A minibinder interface on ALG13

The surface this binder covers on UDP-N-acetylglucosamine transferase subunit ALG13, from Coccoidea, is mostly helical. Two neighbouring helices, a loop and a helix near the C terminus present nonpolar side chains among charged and polar ones.

Target sequence: MSFEKVFVTVGTTQFDKLVSTILNGETLKVLKQKQCRQLAIQIGRGEFEPKIDDDQISLTFFRLKDSIENDIEDADLVISHAGAGTCLDVLEKKKPLITVINDDLMHNHQTELADKLSEDRYCVSCTCSTLADAIQTINPAKLNPFTNNNDQKCASLIEKFIFYEKVS

Starting binder, 68 residues in three helices: MSSDHNREDVEILFGQFKDRLYEDLGDIDEDEFRDVLAEALQDGVPILRIVRHLERGLEEFRDMKRRQ

All structures here are computed, and every outcome is a prediction drawn from the modelled interface rather than a measurement. Below, residues numbered up to 68 are the binder's, and higher numbers are the target's.

According to the structural model, F33->Y + I47->M + L58->F decreases binding relative to the starting design. The original residues rest against target F161, L113 and I162, respectively. The candidate cannot be placed reliably on the target, so there are no new contacts to explain the loss, and the starting design stays.

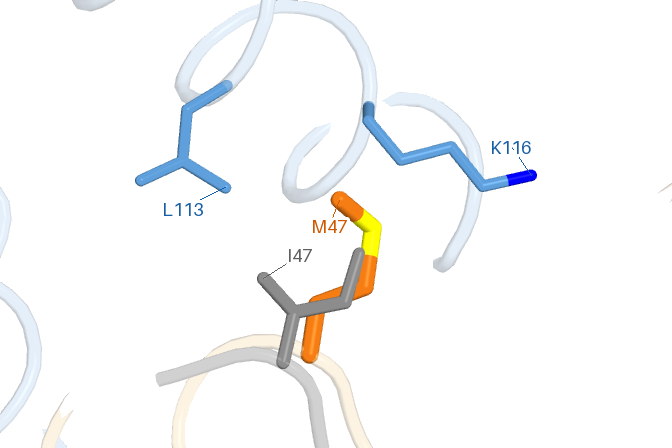
Binder I47->M beside target L113 and K116, with the old side chain gray, the new one orange and the target's residues blue. In every panel, a dashed line is a polar contact in that particular model; the description keeps to bonds found in a majority of the models.

With Q16->M + A40->I, predicted binding improves greatly. Q16 only grazes target H109, Q110 and L113, whereas methionine settles against H109 and L113. Isoleucine keeps the contact A40 has with C154 and also reaches L157 and I158, although binder V36 loses I158. Both substitutions plausibly bury more nonpolar surface, but their shares cannot be separated. This becomes the best design so far.

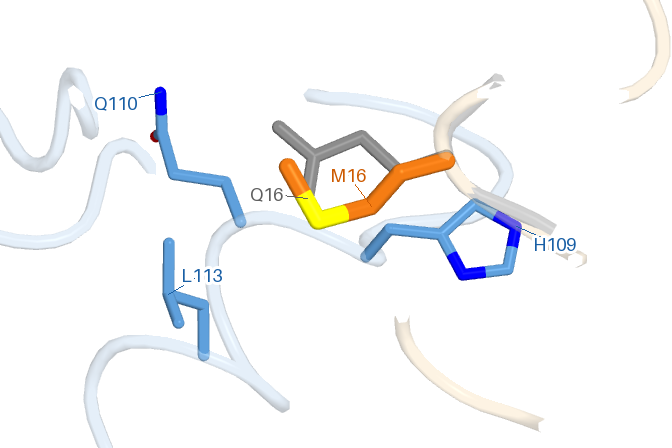
Binder Q16->M with target H109, Q110 and L113.

The L21->Y + E32->R + V51->M variant looks, in the model, like a worse binder than the best design so far. R32 stays on target F161 and replaces a likely repulsion from E165 with a salt bridge, while M51 meets A84 more fully than valine does. However, Y21 finds no lasting partner where leucine brushes F161, and binder I47 loses L113. The contacts do not single out a cause, and the candidate is dropped.

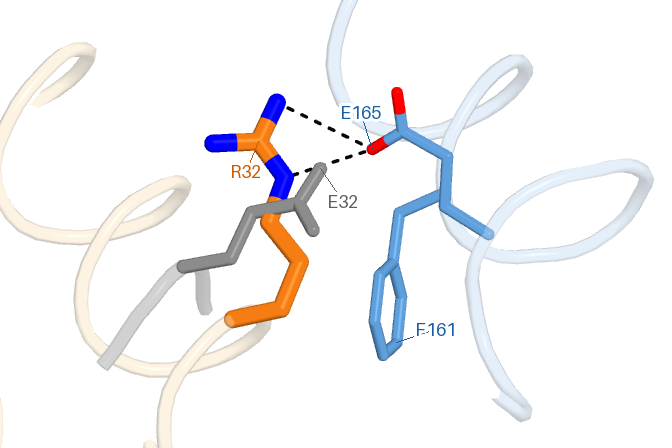
Binder E32->R with target F161 and E165.

Judged against the best design so far, H5->E + I40->L + F61->Y confers little change in predicted binding. L40 covers the same target residues as isoleucine and adds K153, suggesting that either side chain can fill this spot. Y61 keeps I162 and F163 but loses K166, and E5 gives up a faint contact with K116. None is kept.

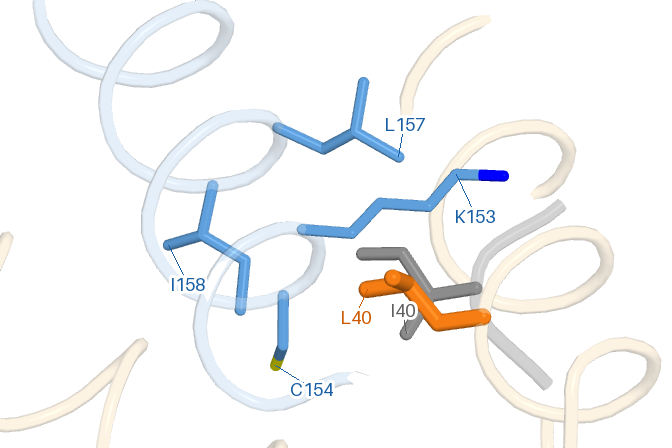
Binder I40->L with target K153, C154, L157 and I158.

Following F33->I + G57->E, the modelled complex shows greatly impaired binding. Position 33 shifts from target F161 to I162, binder E32 also leaves F161, and E39 loses its salt bridge to K153. Where glycine scarcely meets the target, E57 presses against I158, E159 and F163. Added bulk and a negative charge beside E159 may disturb the fit along this helix, though the change at 33 could also contribute. Both are discarded.

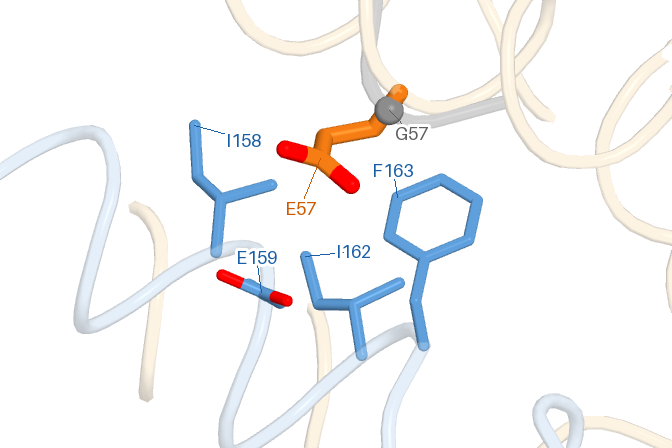
Binder G57->E with target I158, E159, I162 and F163.

The model predicts that I12->K + M16->L + I40->T sharply decreases binding. In the best design so far, I12 lies against target E112, M16 against H109 and L113, and I40 against C154, L157 and I158. No dependable arrangement emerges for the candidate, which is set aside. A smaller, polar threonine may suit the nonpolar patch poorly, but its effect is not isolated.

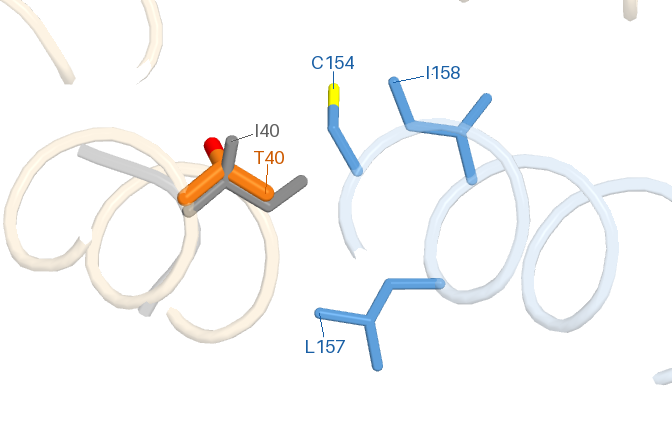
Binder I40->T, laid onto the earlier design's pose, with target C154, L157 and I158.

As for F33->M + E60->Q, computed binding is essentially unaffected. Methionine takes over the contact with target F161, and glutamine lies against F163 as glutamate does. Neither the ring at 33 nor the charge at 60 appears essential, and the best design so far stands.

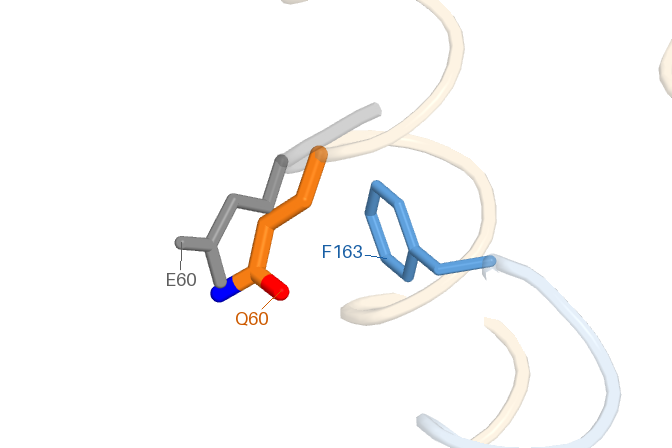
Binder E60->Q with target F163.

The I12->F + R52->K + F61->M variant is predicted to bind neither better nor worse than the best design so far. F12 adds target K116 to the contact with E112, and M61 keeps I162 and F163 but not K166. K52 merely skims L88, giving up arginine's hydrogen bond to the G85 backbone and its salt bridges to D89 and E92. Those polar links may be worth little, or gains elsewhere may offset them. The candidate is not adopted.

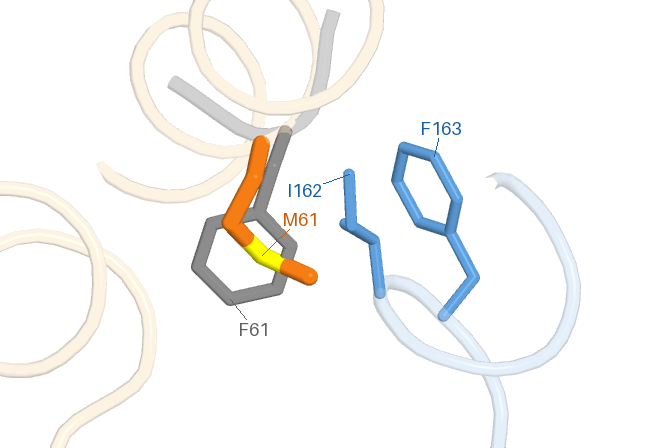
Binder F61->M with target I162 and F163, the old binder laid onto the new pose.

Compared with the best design so far, L48->I confers improved predicted binding and is carried forward. Leucine sits in a nonpolar pocket formed by target A84, C87, L88, L113, L117 and F146, and isoleucine here meets the same residues except C87. The gain belongs to this substitution alone, yet the contacts do not explain it. Branching closer to the backbone may fit the pocket better.

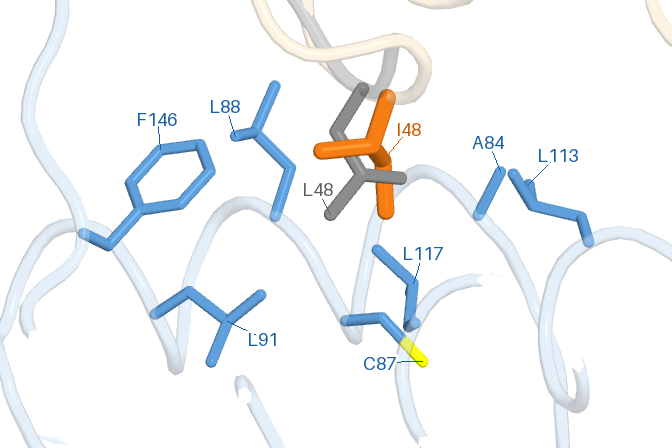
Binder L48->I with target A84, C87, L88, L91, L113, L117 and F146.

After R20->I + R52->H, the complex shows improved computed binding. R20 has no consistent partner, whereas isoleucine leans on target H109. H52 lies against G85 and L88, without arginine's backbone hydrogen bond or its salt bridge to D89. Nearby, binder M16 gains E112 as I12 loses it, and I47 moves from L113 to K116. Close packing may matter more here than exposed charge pairs, which compete with water. Both substitutions are kept.

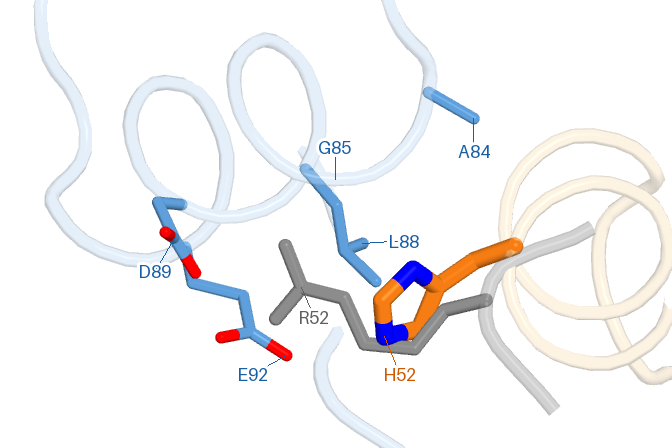
Binder R52->H with target A84, G85, L88, D89 and E92.

According to the model, H5->R + I47->A leaves binding about the same. Histidine only brushes target K116, while arginine forms a salt bridge with D120 but sits near the positive K116, effects that may cancel. Alanine at 47 still reaches K116, hinting that bulk is dispensable there. Neither is retained.

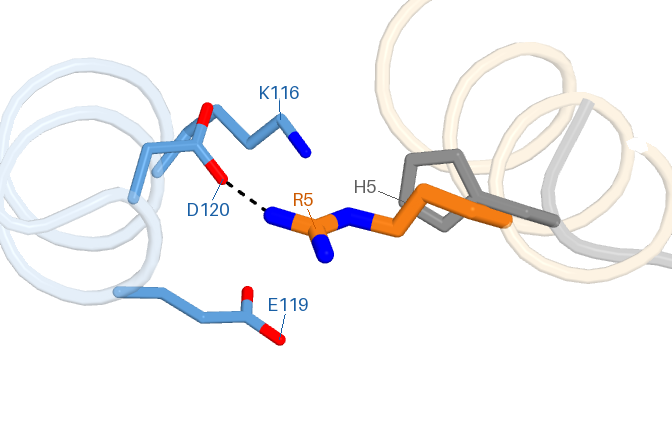
Binder H5->R with target K116, E119 and D120.

With E32->R + F33->L + R49->Q, predicted binding improves, giving a new best design so far. Positions 32 and 33 both remain on target F161, although R32 is near the like charge of K160. Q49 gives up arginine's salt bridges to E92 and D151 and its hydrogen bond to N148. It instead hydrogen-bonds to D151 and the N149 backbone while touching L88 and N148. A neutral amide may suit this polar loop, but the credit belongs to the group.

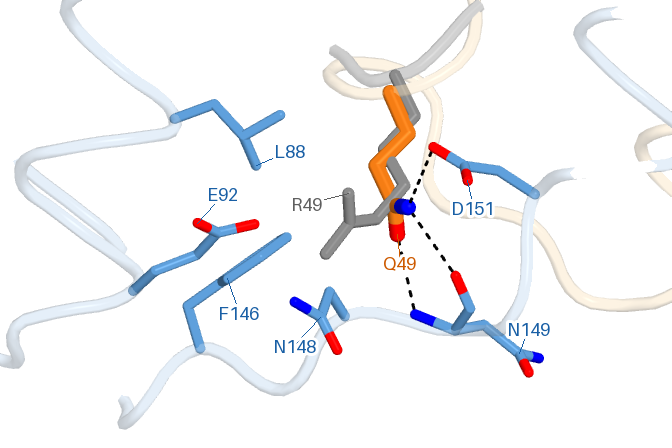
Binder R49->Q with target L88, E92, F146, N148, N149 and D151.

The H53->D + L54->P variant looks like a far worse binder in the prediction and is rejected. H53 hydrogen-bonds to target D151 and lies against C154 and A155, while L54 covers I158. The candidate has no trustworthy placement, so any explanation is an inference. Aspartate could repel D151, and proline, lacking a backbone amide hydrogen, could break the binder's third helix.

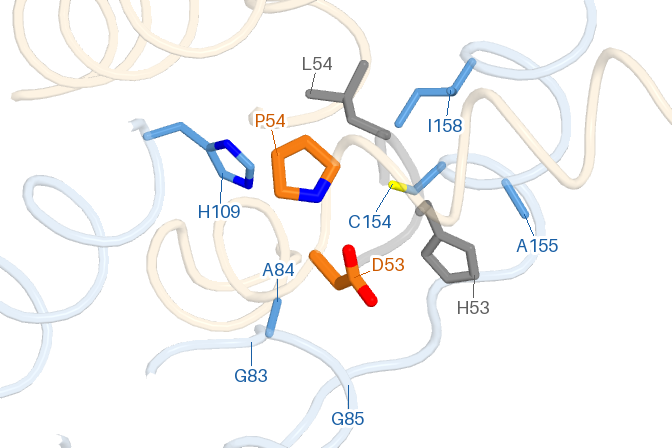
Binder H53->D + L54->P, laid onto the earlier design's pose, with target residues including C154, A155 and I158.

Set against the best design so far, I28->V + E60->R brings no clear change in expected binding. Loop position 28 remains at the fringe of target F161, and R60 rests on F163 as glutamate and glutamine do. That contact seems indifferent to charge. Neither substitution goes forward.

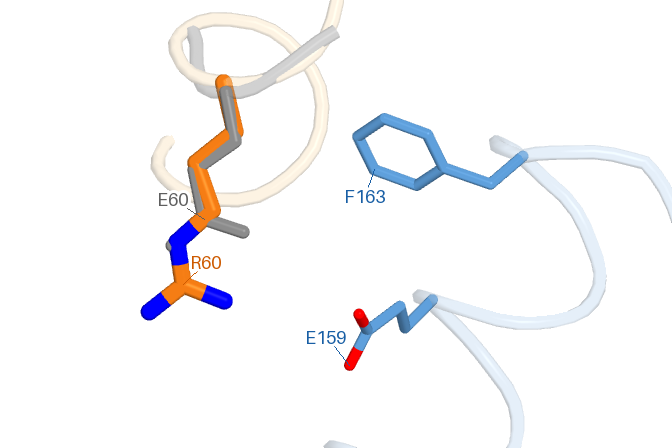
Binder E60->R with target E159 and F163.

Following D43->A, the modelled complex shows about the same binding. The salt bridges from binder D43 and E39 to target K153 disappear, as does the contact between I20 and H109. Alanine touches K153, keeps the backbone hydrogen bond to N149 and adds another to N150. The charge pairing appears replaceable, but with no gain, D43 stays.

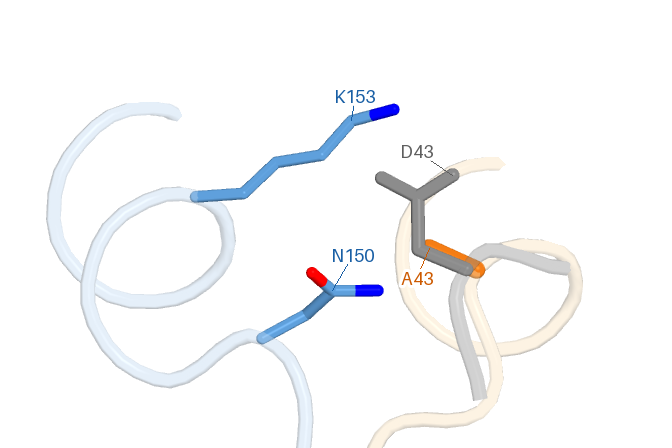
Binder D43->A with target N150 and K153.

In the structural model, L13->N + H53->T decreases binding, and the pair is dropped. N13 gains a hydrogen bond to target K116 where leucine has no stable contact. T53 keeps C154 and A155 and adds I158 but loses D151, while binder G44 loses its backbone hydrogen bond to N149 and Q49 leaves N148. A looser hold on the target's loop is a plausible cause, though removing L13 might also unsettle the binder's fold.

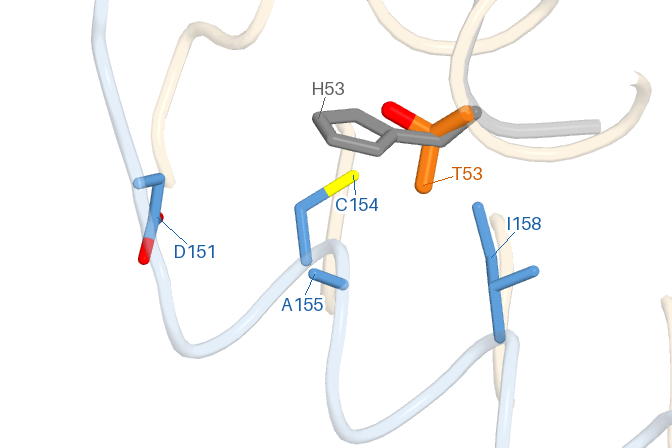
Binder H53->T with target D151, C154, A155 and I158.

The best design overall carries Q16->M + R20->I + E32->R + F33->L + A40->I + L48->I + R49->Q + R52->H. It is predicted to bind far better than the start, and its interface is modelled with confidence.

Final sequence: MSSDHNREDVEILFGMFKDILYEDLGDIDEDRLRDVLAEILQDGVPIIQIVHHLERGLEEFRDMKRRQ

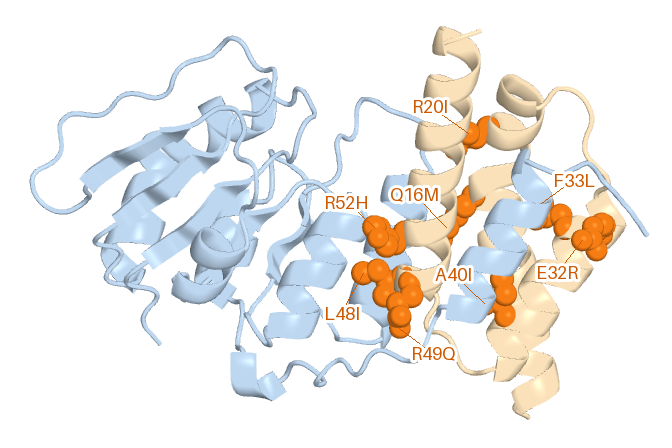
The whole final complex, with the target pale blue, the binder pale orange and the side chains that differ from the start as orange spheres.

The predictions favor well-fitted nonpolar side chains across this site. The most direct evidence is for isoleucine at binder position 48, in the pocket around target L88, L113 and F146. Grouped substitutions support isoleucine or leucine at 40 against C154, L157 and I158, methionine at 16 and isoleucine at 20 over H109, and histidine at 52 against G85 and L88. Leucine, methionine or phenylalanine serves at 33 beside F161, and an aromatic residue or methionine at 61 beside I162 and F163.

At the target's loop from N148 to D151, the predictions favor hydrogen bonds from binder Q49, H53 and the backbone at 43 and 44. Extra salt bridges at the rim bring no evident benefit in the combinations tried. The changes to avoid, each seen only alongside others, are proline within the third helix, acidic residues at 53 or 57 near target D151 or E159, and threonine at 40 or 53.